The target is a co-chaperone DjlA N-terminal domain-containing protein from Alteromonadales, possibly just one domain of it.

Target sequence: MILARLRRLLSSEQDSGIKQSEVDARLACAALLLEVSRSDGSQSPEEKAAIWHLLEEGFSLSERELRLLFDQALEVSEEASDLFAFTSVAKKNLSQAQKIALIQGLWRVAYADGDLDPQEEGVIRKVADLLYVSHGDYIQAKLAAQPAQ

The starting binder is a helical minibinder of 70 residues: SRREREEVLRDLKQLAGRLYRMIRAGQGTPQIRALLRRAWELFERVLSGDEAAIEQGRRAYEAAQRILAQ

Predicted starting complex, target first:
């Protein structure tokens, strides 16, 4: 329901060459990134900037498309807060390499304000389990996401 | 104007990206983090249509550039 609403908005504003599976993947990834930032009850500007940067790096979107994606992902995250629904869409539409990259992105958001919150770590672990990301890949993604000292 | 709004959005996005990359590179001092928070908050306000934030965004951008130029 929420995904169908967002698909219509994004599709009407985009080149007809964009596959629906890519739209679904973009929304699911954005929603999961926002779920990590919400896990401690608030979203810092550092976390929001990290999410924006990750979406900009990860997708070829105009500023307008990024804004629409970000705003809709916020709405979806606030309404549903349903990790299973978001991860099911991601599992369906992402390759294994893309799933591992998503886990690394979730860690980058968790590290954005300088301190790792146990609730954020718990959300990332749950998402990794639901995507069948191996323990080894999970640890490597965490290490790769750490900022330089 | 619409042109001024677009310029401020571009400048604030560029600034926030630079500050975020500095934090990732280990240069995330309290001052750098405060500049990022200010830039991002103004970016969001201008994006949402807050006309008053356009001038505030321009001034914050210029102030941050002076600080970063040292």
């Amino acid at each position: 329901m929420i995904l169908a609403r967002l698909r219509r908005l994004l599709s009407s504003e985009q080149d007809s060459g964009i596959k629906q599976s890519e739209v679904d993947a973009r929304l699911a990834c954005a929603a999961l990134l926002l779920e990590v930032s919400r896990s401690d009850g608030s979203q810092s500007p550092e976390e929001k900037a990290a999410i924006w940067h990750l979406l900009e790096e990860g997708f070829s979107l105009s500023e307008r498309e990024l804004r629409l994606l970000f705003d809709q992902a916020l709405e979806v995250s606030e309404e549903a807060s349903d990790l299973f629904a978001f991860t099911s869409v991601a599992k369906k539409n992402l390759s294994q390499a893309q799933k591992i990259a998503l886990i690394q992105g979730l860690w980058r958001v968790a590290y954005a304000d300088g301190d790792l919150d146990p609730q954020e770590e718990g959300v990332i672990r749950k998402v990794a389990d639901l995507l069948y990301v191996s323990h080894g890949d999970y640890i490597q993604a965490k290490l790769a996401a750490q900022p330089a000292q | 104007s619409r042109r001024e709004r677009e310029e401020v959005l571009r400048d604030l996005k560029q600034l926030a990206g630079r500050l975020y990359r500095m934090i990732r590179a280990g240069q995330g001092t309290p001052q750098i983090r405060a500049l990022l928070r200010r830039a991002w908050e103004l970016f969001e306000r201008v994006l949402s249509g807050d006309e008053a934030a356009i001038e505030q965004g321009r001034r914050a951008y210029e102030a941050a550039q002076r600080i970063l130029a040292q």

The target's site centres on a helical stretch carrying Pro45, Glu46, Lys48, Ala49, Trp52, His53 and Glu56. It extends to Glu63 and Arg67, and to Arg108, Ala112 and the C-terminal tail. All structures and outcomes here come from computation, not from laboratory measurement.

Every mutation is in the binder, and the residues it contacts are the target's. Each mutant is made from and compared with the reference, the leading design at that point.

## Positions 33 and 44

Q: Arg33 hydrogen-bonds to the Ala112 backbone, and Glu44 forms a salt bridge with Lys48. What follows from Arg33 to Glu with Glu44 to Ile?

A: The mutant falls far behind in the prediction, with no reliable placement on the target. Neither new side chain can make the old polar contact, so either could be responsible.

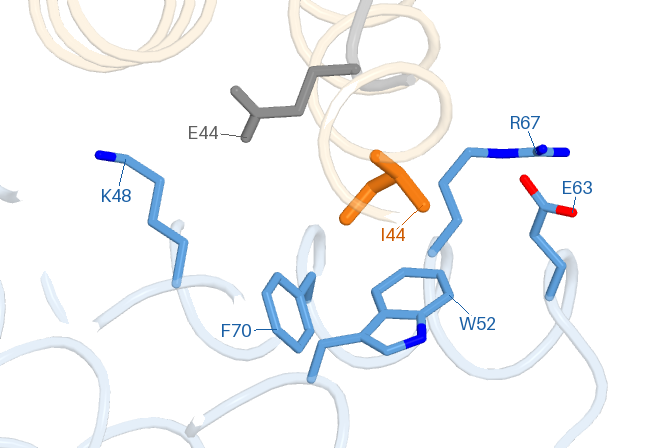
Glu44 to Ile near target Lys48, Trp52 and Arg67, with the old side chain gray, the new one orange and target residues blue. These views use one predicted model apiece and draw its polar contacts as dashes; a bond that most other predictions lack is treated as absent in the text.

## Positions 9 and 13

Q: Leu9 grazes Glu63, and Lys13 forms a salt bridge with Glu56. What do Leu9 to Ile and Lys13 to Tyr do?

A: The modelled interaction gets stronger, and this mutant becomes the reference. Ile9 rests against Glu63. Tyr13 lies against Trp52, His53, Glu56 and Leu66, hydrogen-bonding to His53 and Glu56. A ring with a polar tip plausibly suits this mixed surface, though the mutations' effects cannot be separated.

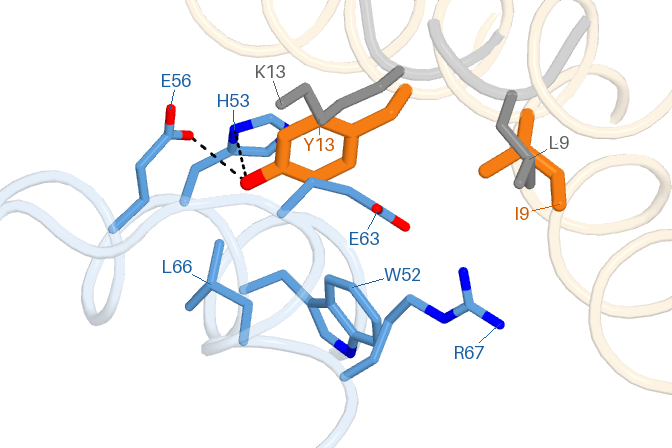
Lys13 to Tyr and Leu9 to Ile, with target Trp52, His53, Glu56 and Glu63.

## Position 23

Q: Ile23 only brushes Pro147. How does Ile23 to Tyr fare?

A: It is expected to be a much weaker binder, and its position is uncertain. So small a contact hardly explains this; the ring may crowd the target or the binder's own helices.

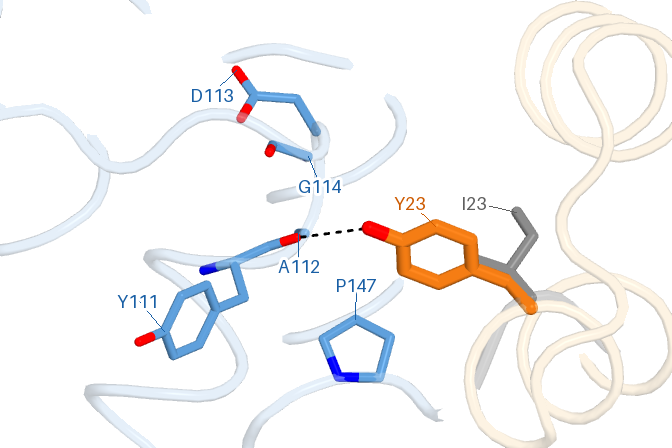
Ile23 to Tyr near target Tyr111, Ala112 and Pro147.

## Position 40

Q: Trp40 sits against Pro45, Lys48, Ala49 and Trp52. What is the effect of Trp40 to Arg?

A: The mutant is predicted to bind far more weakly and has no dependable bound structure. A flexible, charged chain is probably a poor substitute for a broad ring on this largely nonpolar patch.

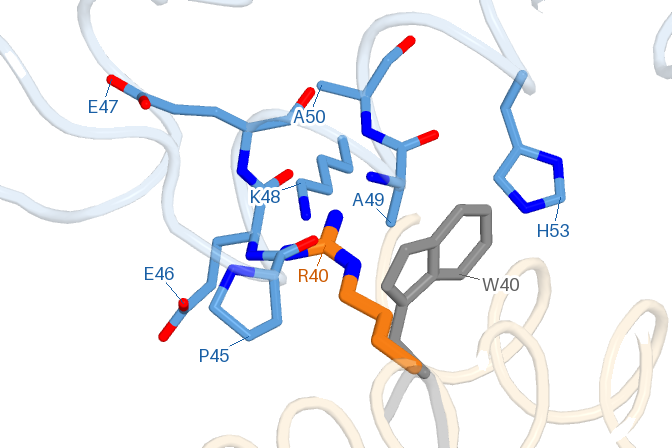
Trp40 to Arg laid onto the earlier design's pose, near target Pro45, Lys48 and Ala49.

## Positions 13 and 37

Q: Tyr13 contacts Trp52, His53, Glu56 and Leu66, while Arg37 lies along Pro45 and forms a salt bridge with Glu46. What about Tyr13 to Arg with Arg37 to Tyr?

A: The modelled interaction gets much weaker, leaving no trustworthy complex. Losing the ring at 13, the salt bridge at 37, or both could account for it.

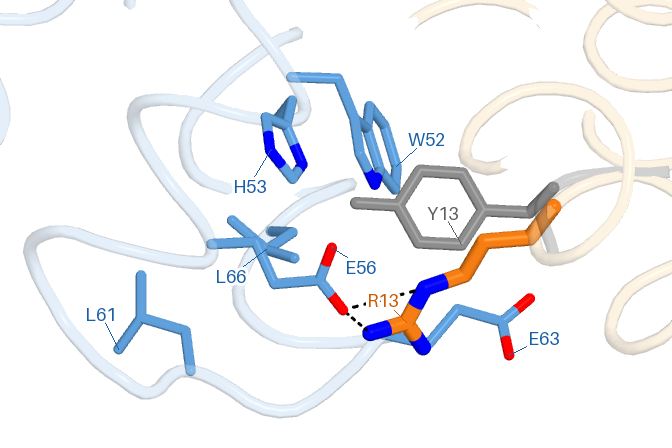
Tyr13 to Arg, with target Trp52, His53 and Glu56.

## Positions 24 and 47

Q: Arg24 leans on Arg108 despite their like charges, and hydrogen-bonds to the backbones of Ala145 and Ala148. Leu47 touches Arg67. What comes of Arg24 to Met with Leu47 to Val?

A: Predicted binding is far weaker, and the mutant cannot be placed with confidence. Methionine lacks arginine's side-chain hydrogen-bond donors, and valine has less reach than leucine; both may matter.

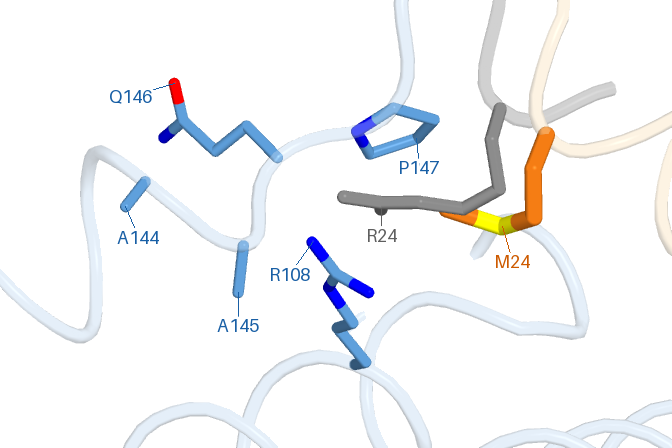
Arg24 to Met, with target Arg108, Ala144 and Ala145.

## Positions 41 and 65

Q: Glu41 makes slight contact with Pro45, and Gln65, in the third helix, has no lasting target contact. How do Glu41 to Ile and Gln65 to Met fare?

A: This mutant comes out ahead in the prediction and becomes the reference. Ile41 settles against Pro45, while Met65 gains no lasting contact. A nonpolar partner for the proline ring is the likelier explanation, but neither mutation is tested alone.

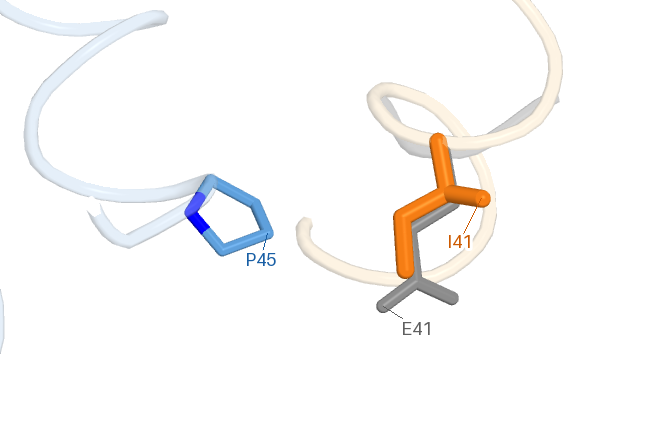
Glu41 to Ile beside target Pro45.

## Positions 16 and 25

Q: Ala16 lightly touches His53, and Ala25 grazes Ala148. What happens with Ala16 to Asp and Ala25 to Leu?

A: A much weaker binder is expected, with no settled position on the target. Burying a charge near His53 could be costly, although the larger leucine may also interfere.

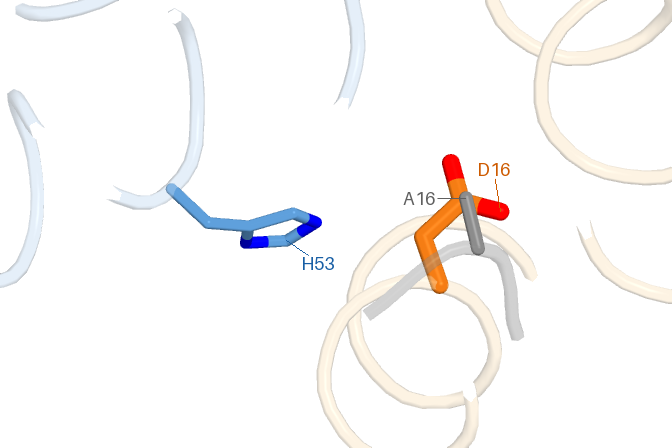
Ala16 to Asp beside target His53.

## Position 24

Q: Arg24 rests on Arg108 and hydrogen-bonds to the Ala145 and Ala148 backbones. What does Arg24 to Lys do?

A: The mutant is predicted to bind much more weakly. Lys24 keeps the Arg108 contact and the backbone-to-backbone bond with Ala148, but loses the bond to Ala145. Binder Tyr13 also loses its hydrogen bond to His53. Positive charge seems insufficient here: arginine's longer reach and guanidinium group probably hold the tail.

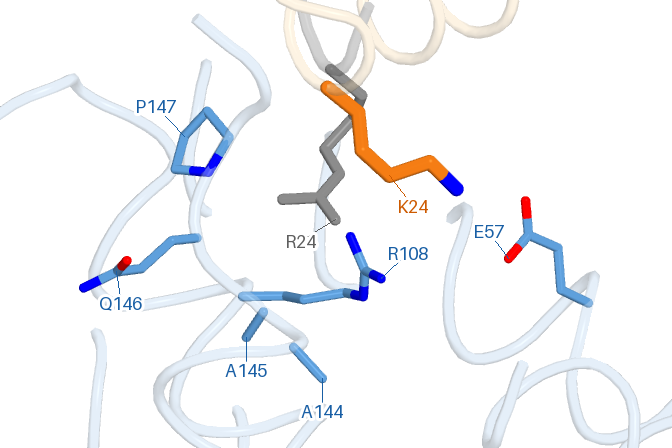
Arg24 to Lys, with target Arg108, Ala145 and Pro147.

## Positions 13 and 59

Q: Tyr13 lies against Trp52 and hydrogen-bonds to His53 and Glu56, whereas Arg59 has no lasting target contact. What results from Tyr13 to Leu with Arg59 to Glu?

A: The prediction is about level, and the reference stays. Leu13 touches Trp52 and Glu63 without the hydrogen bonds, and Glu59 gains no contact. Binder Arg5 no longer sits near the like-charged Arg67. Nonpolar contact with Trp52 may be what matters most at 13, unless other changes offset a loss.

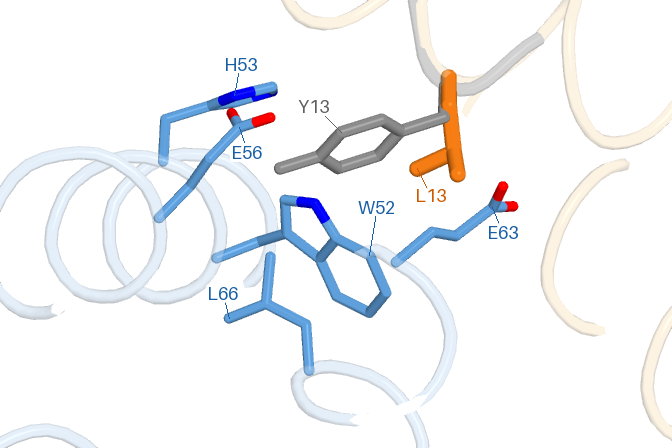
Tyr13 to Leu, with target Trp52, His53, Glu56 and Glu63.

## Positions 16 and 33

Q: Ala16 brushes His53, and Arg33 bonds to the Ala112 backbone. How does Ala16 to Asp with Arg33 to Leu compare?

A: It lands far behind in the prediction, without a credible bound arrangement. Leucine cannot supply arginine's hydrogen bond, but Asp16 also appears in an earlier losing mutant, so the cause is unresolved.

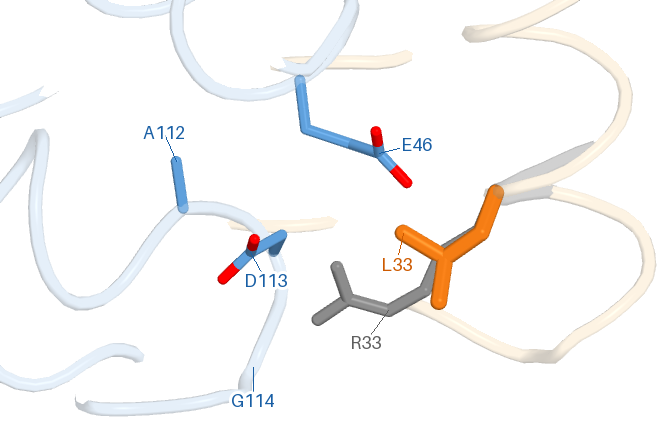
Arg33 to Leu laid onto the earlier design's pose, near target Glu46, Ala112 and Asp113.

## Positions 13 and 40

Q: Tyr13 contacts Trp52, His53 and Glu56, and Trp40 covers Pro45, Lys48, Ala49 and Trp52. What follows from Tyr13 to Leu with Trp40 to Arg?

A: The modelled interaction weakens sharply, and the binder's placement is unreliable. Arg40 is the probable cause, since it has a similar effect alone and Leu13 is tolerated in another mutant.

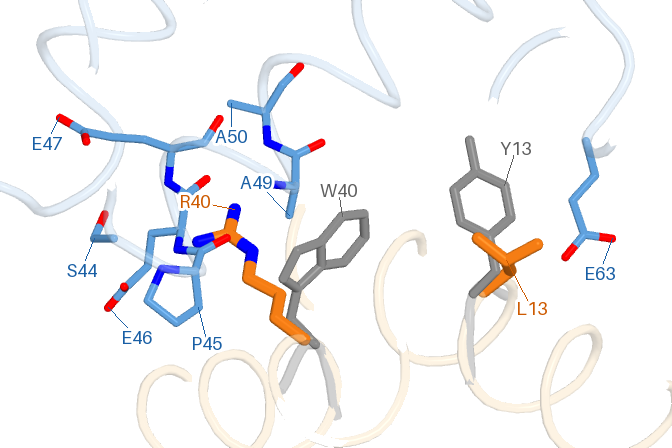
Tyr13 to Leu and Trp40 to Arg laid onto the earlier design's pose, with target Pro45, Ala49 and Glu63.

## Positions 16 and 33, another pairing

Q: Ala16 sits at the edge of His53, and Arg33 hydrogen-bonds to Ala112. What about Ala16 to Glu with Arg33 to Glu?

A: This mutant is expected to be a far weaker binder, with no convincing complex. Glu16 may bury a charge, and Glu33 may be repelled by the target's Glu46 and Asp113. Neither position is ever changed alone.

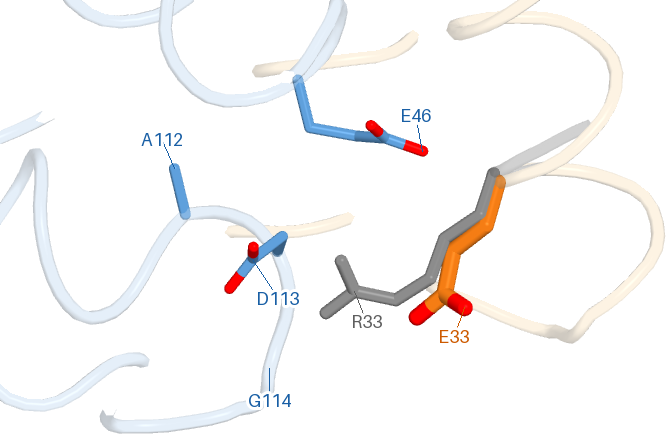
Arg33 to Glu, with target Glu46, Ala112 and Asp113.

## Position 10

Q: Arg10 makes only glancing contact with Glu63. What does Arg10 to Thr do?

A: Predicted binding is essentially unchanged, so the reference stays. Thr10 hydrogen-bonds to Glu63, but such a bond at the rim may add little, or merely replace arginine's attraction to the acid.

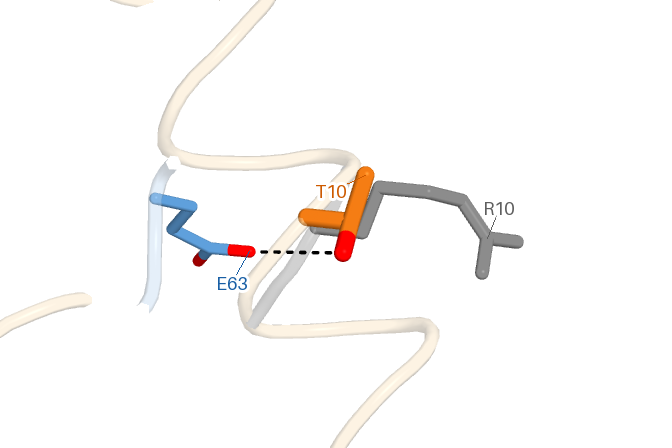
Arg10 to Thr beside target Glu63.

## Position 20

Q: Tyr20 lies against Ala50 and His53. How does Tyr20 to Ile fare?

A: It is predicted to bind more tightly and becomes the reference. Ile20 contacts Ala49 and His53. Binder Trp40 now reaches His53, Arg24 adds a bond to the Ala144 backbone, and Tyr13's bond to His53 now involves backbone. A salt bridge between binder Glu6 and target Arg67 is lost. The smaller side chain may let the helices sit closer.

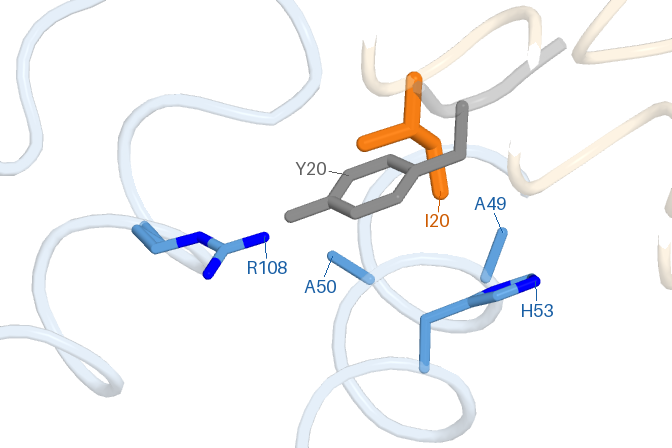
Tyr20 to Ile, with target Ala49, Ala50 and His53.

## Position 26

Q: Gly26, in a loop, skims Ala148 and Gln149. What is the effect of Gly26 to Trp?

A: The mutant comes out behind in the prediction and is not kept. Trp26 makes no lasting target contact. The turn may need glycine's backbone flexibility.

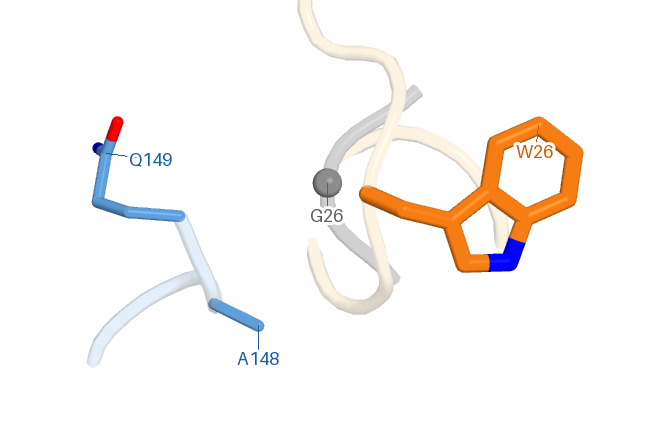
Gly26 to Trp near target Ala148 and Gln149.

## What the predictions favor

The best design carries Leu9 to Ile, Lys13 to Tyr, Tyr20 to Ile, Glu41 to Ile and Gln65 to Met. Its interface is modelled with confidence, and it is predicted to bind far more tightly than the start.

Final sequence: SRREREEVIRDLYQLAGRLIRMIRAGQGTPQIRALLRRAWILFERVLSGDEAAIEQGRRAYEAAMRILAQ

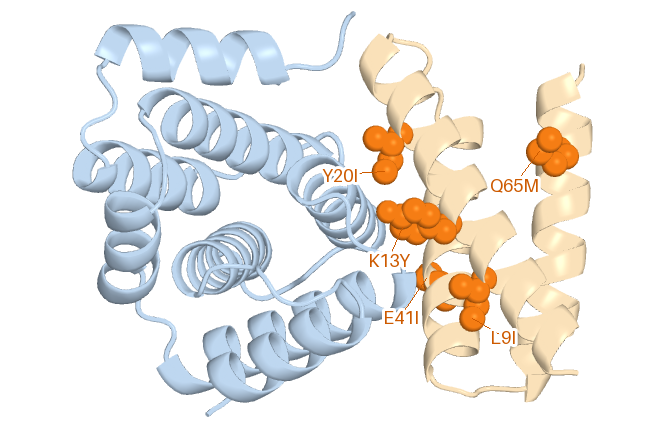
The final complex, with the target pale blue, the binder pale orange and side chains that differ from the start as orange spheres.

The predictions favor nonpolar coverage of the target's helix from Pro45 to His53. On the binder, that means a broad ring at Trp40, a compact isoleucine at 20, and tyrosine or perhaps leucine at 13 against Trp52. Isoleucines at 9 and 41 also fit, though each arrives with another mutation.

Around this core, the predictions favor Arg24 for holding the backbone of the target's tail. Binder Arg33, Arg37 and Glu44 supply polar contacts to Ala112, Glu46 and Lys48, and seem worth keeping, although the evidence comes only from paired mutations.

The clearest things to avoid in the binder are arginine at 40, lysine at 24, tyrosine at 23 and tryptophan at 26. Acidic side chains at 16 are also suspect.